The target is the antitoxin component of a putative toxin-antitoxin system from Selenomonas: MIVSEKDAQILQIIVKHCDEIIEISRLFGKSKKEFIENYAYHSSCSMLIQTIGEVVKKISSDFLEKVPGIPWKDIKKMRNLFAHDYDHSLDFEIVWDTIEQNIPILREVCAHILKENNYEIIRVKSLKFPK

The starting binder is a nanobody (VHH): QVQLQESGGGLVQPGGSLRLSCAASGFTSGINVLSWVRQAPGEGREWVSSIIVEFNIKWYADSVKGRFTIARDNVKNTLYLLMDSLKSDDTAVYYCAKRSFIFLLPTEIYWGQGTQVTVSS

Residues are numbered sequentially along each chain, not by an antibody scheme. Every structure and binding effect here, however plausible, is computed rather than measured.

The site comprises a target loop, V67 to P71, and neighbouring helices. The binder's CDR1 meets the loop through I31, while CDR2 lies along target I105, E108, V109 and H112. CDR3 sets F101, F103 and L104 against a largely hydrophobic surface that includes target I70, P71, I75 and M78, and hydrogen bonds to target D97, T98, Q101 and N102. Each mutant is made from the incumbent, the best design so far, and compared with it.

I31Q ranks worse than the starting design. The isoleucine rests on target G69 and I70, whereas the glutamine mutant cannot be placed reliably. A long polar side chain may fit this loop poorly, but that is an inference.

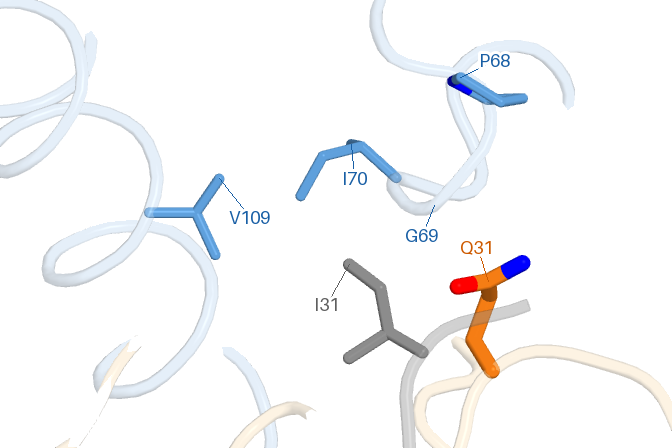
I31Q is shown near target P68, G69, I70 and V109, with the old side chain gray, the new one orange and target residues blue. Throughout, dashed lines are the polar contacts of just the one model drawn; only those that persist from model to model count as bonds in the text.

I57L/R99Y comes out far behind in the prediction. In the incumbent, I57 in CDR2 lies against target E108, V109 and H112, and R99 in CDR3 hydrogen bonds to the backbone of target Q101. The mutant has no dependable bound structure, and either change could be responsible.

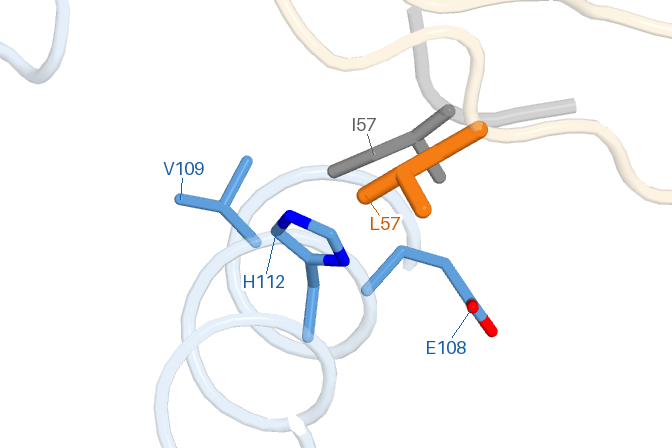
I57L is shown with target E108, V109 and H112.

F103M/L105K is predicted to bind more tightly and becomes the incumbent. Methionine keeps the ring's contacts with target P71, I75, M78 and N102 but gives up T98 and L106. Binder position 105 only grazes target I94 and D97, before and after. A flexible chain may settle more easily at 103, and lysine may suit a seemingly exposed position, though the two effects cannot be separated.

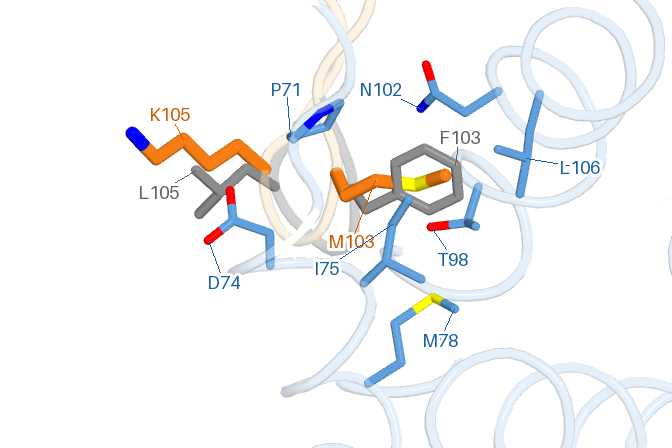
F103M/L105K is shown with target P71, D74, I75, M78, T98, N102 and L106.

L104V ranks about level with the incumbent, so leucine stays. In this background the leucine touches target D74, K77 and M78, while valine touches D74, M78 and L81. Either aliphatic side chain seems able to cover the target methionine.

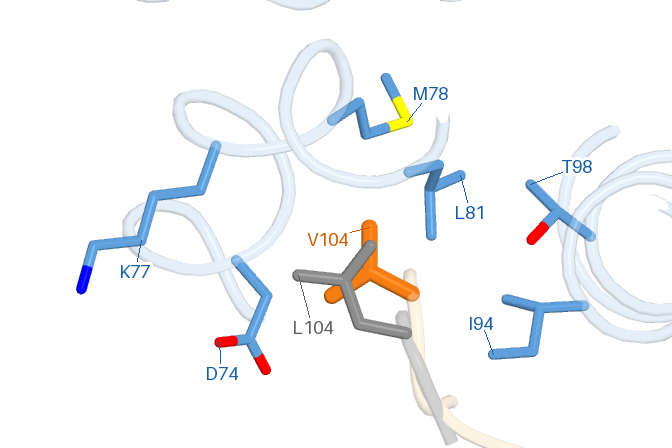
L104V appears among target D74, K77, M78, L81, I94 and T98.

V33A/F101M leaves the modelled interaction essentially unchanged and is not kept. Alanine in CDR1 still reaches target I105, and methionine meets the same target residues as the ring: I70, P71, N102, I105 and L106. Binder W59 loses touch with target I105. Position 101 apparently does not need to be aromatic.

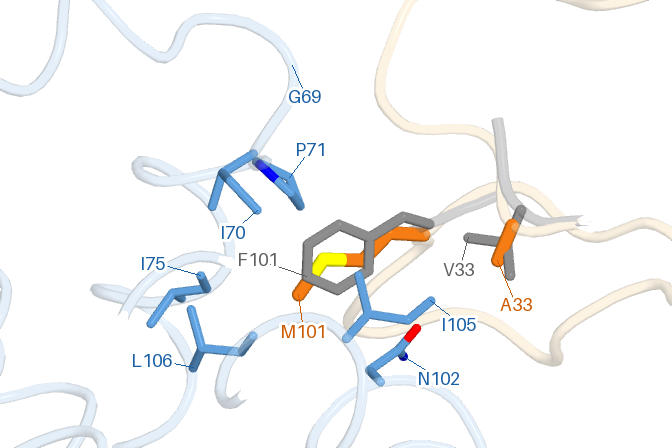
V33A/F101M is drawn with target residues including I70, P71, N102, I105 and L106.

With V33M, predicted affinity hardly moves, and valine remains. Both side chains lean on target I105. Elsewhere, gains such as a backbone hydrogen bond from binder L104 to target T98 come with losses such as binder W59's contact with target I105, and these may offset each other.

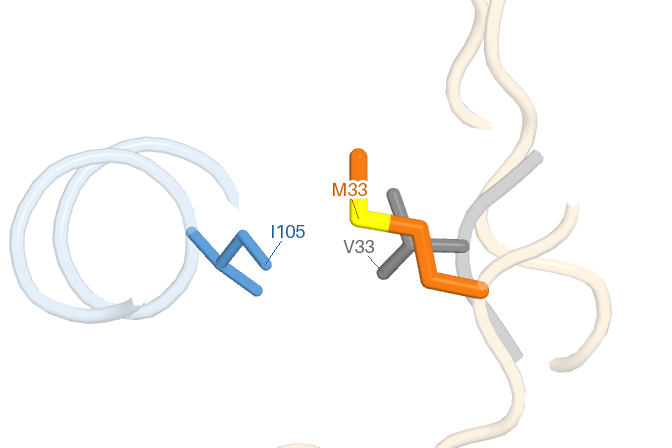
V33M is shown beside target I105.

M103I ties with the incumbent in the prediction and is set aside. Isoleucine holds on to target P71, I75 and M78, exchanging N102 for D74 and T98. A branched hydrophobe of similar size seems to serve as well as methionine.

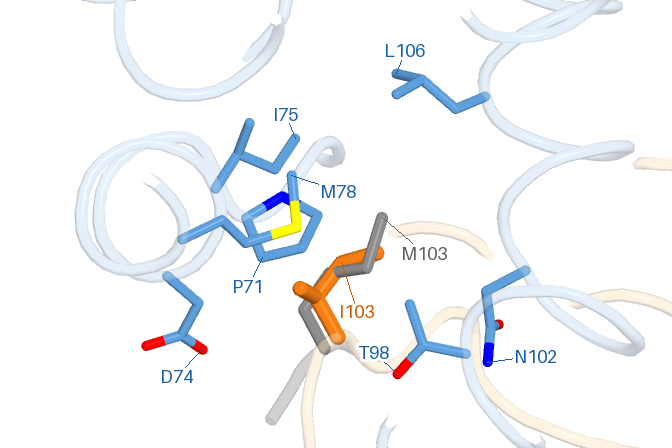
M103I is shown with target P71, D74, I75, M78, T98, N102 and L106.

R99E/S100I/T107D is expected to reduce affinity. Binder position 99 loses its hydrogen bond to target Q101, and position 100 its faint contact with target N102. Aspartate at 107 bonds to target N102 but forfeits the threonine's hydrogen bonds to target D97. Adding negative charge near that acidic residue is plausibly unfavorable, although no single change can be blamed.

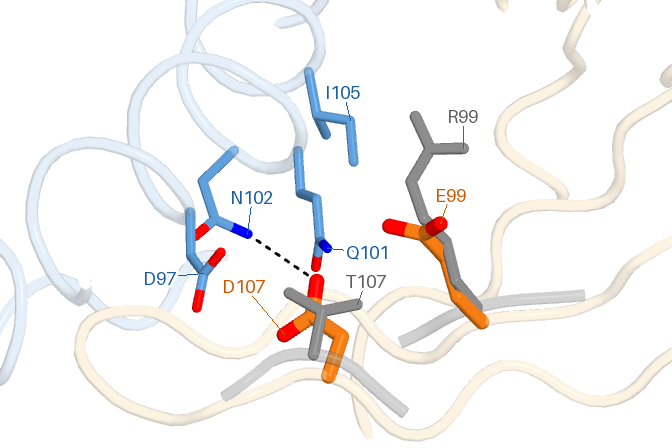
T107D and R99E appear with target D97, Q101, N102 and I105.

The modelled interaction gets weaker with I102Y/M103T. Binder position 102 hydrogen bonds to target N102 through its backbone, which tyrosine preserves. Threonine at 103 retains only target N102, leaving P71, I75 and M78. It is probably too short and polar for that patch, though the change is not tested alone.

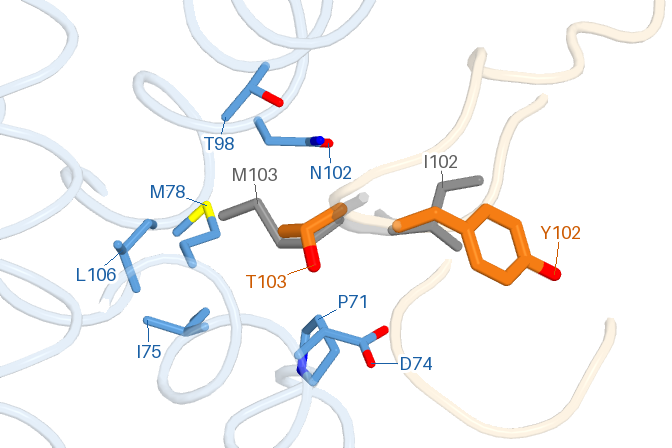
I102Y/M103T is drawn with target residues including P71, I75, M78 and N102.

E108P, in the binder's CDR3, makes no real difference to the ranking and is dropped. Neither glutamate nor proline engages the target consistently, which fits the outcome, although binder T107 slips away from target Q101.

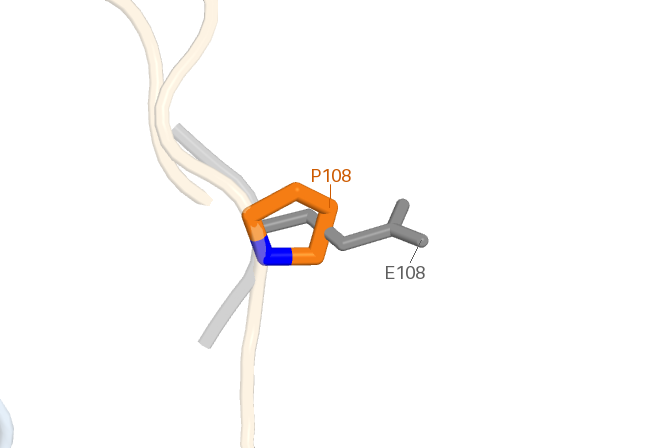
E108P is shown with no target residue near enough to draw.

K105T is predicted to bind about as well as the incumbent, which keeps its lysine. Lysine brushes target I94 and D97, and threonine only D97. The positive charge seems to contribute little in this background.

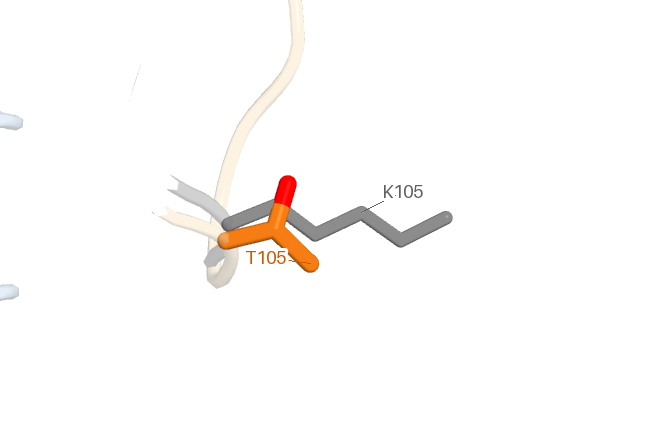
K105T appears alone, as no target residue is close enough to include.

I102Y/P106Y comes out even in the prediction and is not carried forward. The backbone bond to target N102 persists, and tyrosine at 106 lies against target E93, I94 and D97, where proline merely skims D97. Extra contact thus need not improve a design. Tolerance of I102Y here also points to M103T as the likelier cause of the earlier setback.

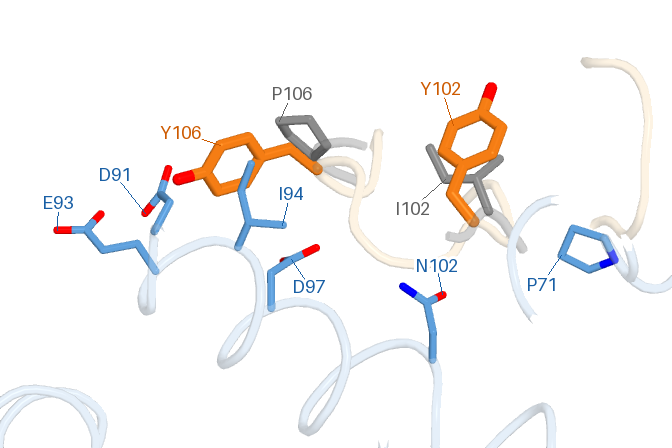
I102Y/P106Y is shown with target P71, D91, E93, I94, D97 and N102.

I31S ranks alongside the incumbent, so isoleucine is retained. Serine gives up target I70 but still touches G69 and adds a hydrogen bond to its backbone, while binder F55 gains contact with both. These gains may compensate, and polarity alone seems not to explain the result for glutamine.

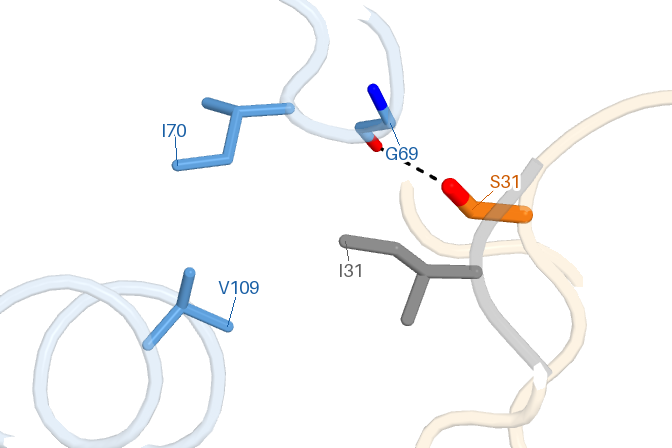
I31S is drawn near target G69, I70 and V109.

F101L is predicted to bind far more tightly and becomes the incumbent. Leucine keeps target I70, P71, N102 and I105 and releases L106. Elsewhere, binder I52 gains target V109, binder F55 gains target I113, and binder R99 bonds to target N102, while binder M103 leaves target P71. The compact side chain may let the surrounding loops seat better. Methionine brought no such gain when paired with V33A, so leucine's shape may matter beyond removal of the ring.

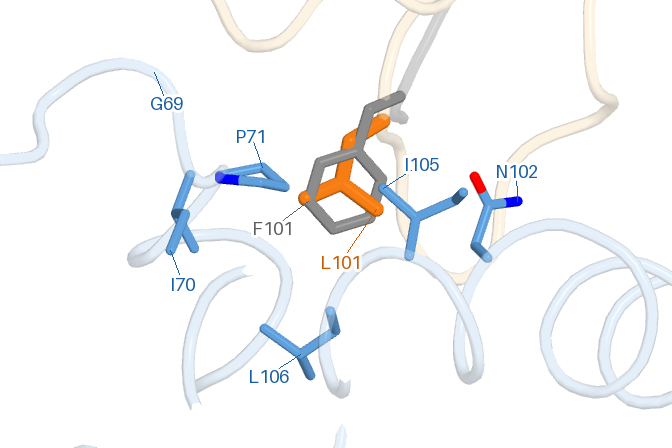
F101L is shown with target G69, I70, P71, N102, I105 and L106.

V33Y/I57L ranks far worse. Binder position 33 still meets target I105, and 57 still meets target H112, but their neighbours suffer: binder I52 loses target I105 and V109, and binder W59 loses target I105. A bulky tyrosine could be wedging CDR2 off the helix. However, I57L also featured in the earlier large drop, so both changes remain suspect.

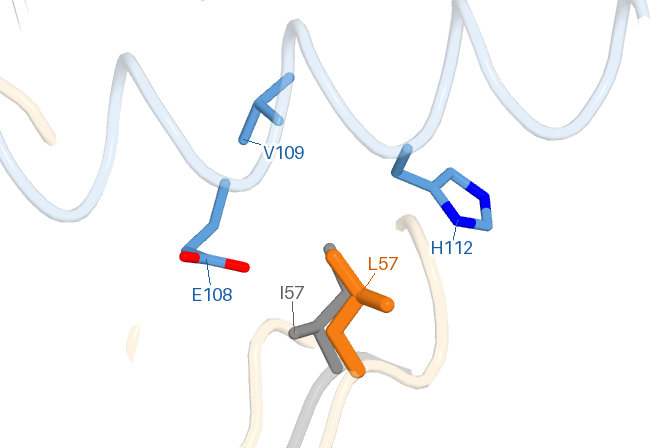
I57L appears beside target E108, V109 and H112.

P106R has no appreciable effect on expected affinity, and the incumbent stands. Proline is only marginally in touch with target D97. Arginine approaches target E93, I94 and D97 just as loosely, forming no salt bridge despite the complementary charge.

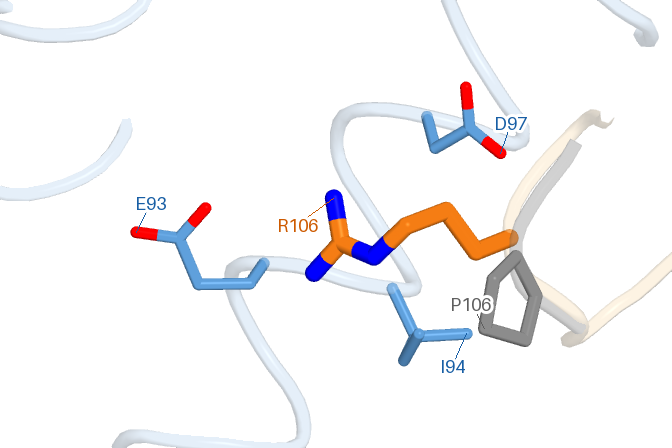
P106R is shown with target E93, I94 and D97.

G30Y/V33I/P106R comes out ahead in the prediction, and all three changes enter the incumbent. Where glycine scarcely reaches target G69, tyrosine spreads over G69, I70 and P71, and binder I31 gains a backbone-to-backbone hydrogen bond with target G69. Isoleucine at 33 stays on target I105, and the arginine remains peripheral. Aromatic rings pack well against proline and exposed backbone, making G30Y an attractive explanation, but only P106R has been tested alone.

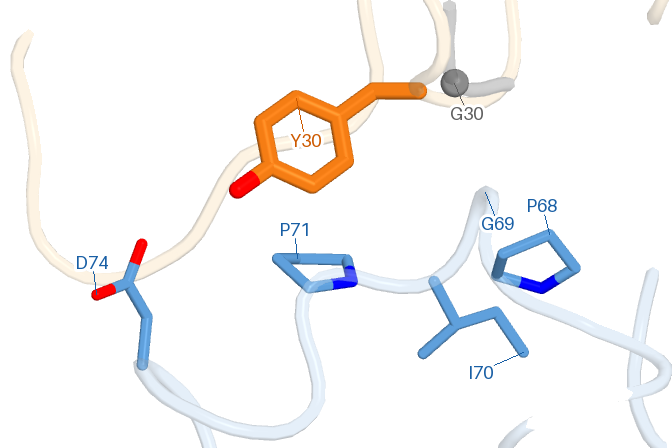
G30Y is drawn with target P68, G69, I70, P71 and D74.

W59Y leaves the modelled interaction about as strong as before, so tryptophan stays. Tyrosine trades contact with target I105 for packing and a hydrogen bond with target E108, apparently an even exchange.

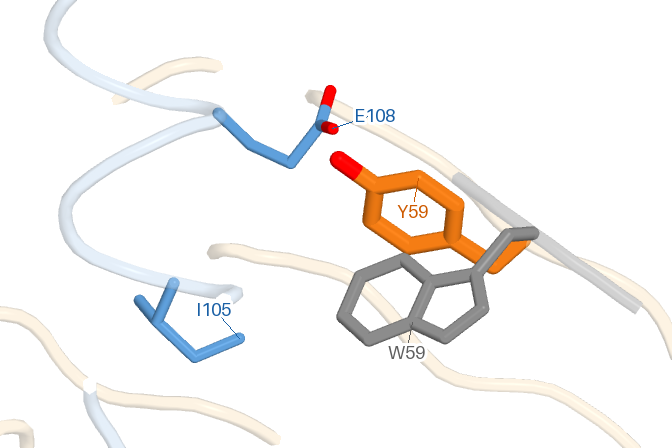
W59Y is shown with target I105 and E108.

The best design overall carries G30Y/V33I/F101L/F103M/L105K/P106R and ranks far better than the start, with a confidently predicted interface: QVQLQESGGGLVQPGGSLRLSCAASGFTSYINILSWVRQAPGEGREWVSSIIVEFNIKWYADSVKGRFTIARDNVKNTLYLLMDSLKSDDTAVYYCAKRSLIMLKRTEIYWGQGTQVTVSS

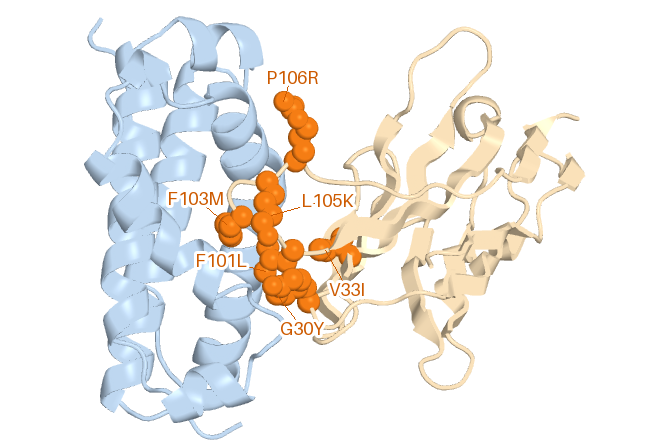
The whole final complex is shown with the target pale blue, the binder pale orange and side chains that differ from the start as orange spheres.

The predictions favor a binder that covers this target's hydrophobic surface with medium-sized, nonaromatic CDR3 side chains. The clearest preference is leucine at binder position 101, against target I70, P71 and I105. Methionine or isoleucine suits 103, over target I75 and M78, and leucine or valine suits 104. Around these, the favored design keeps hydrogen bonds from binder R99 and T107 to target D97, Q101 and N102, and from the backbone of binder 102 and 104 to target N102 and T98.

On the flanks, the predictions favor binder Y30 on the target loop together with I33 on target I105, and a hydrophobic CDR2 face of I52, F55, I57 and an aromatic residue at 59 along the helix. Binder positions 105, 106 and 108 tolerate the alternatives tried, although K105 forms a salt bridge with target D74 in the final model. The predictions disfavor glutamine at binder position 31. On the less direct evidence of combined changes, they also argue against threonine at 103, acidic residues at 99 and 107 alongside isoleucine at 100, and especially leucine at 57 paired with tyrosine at 33 or 99.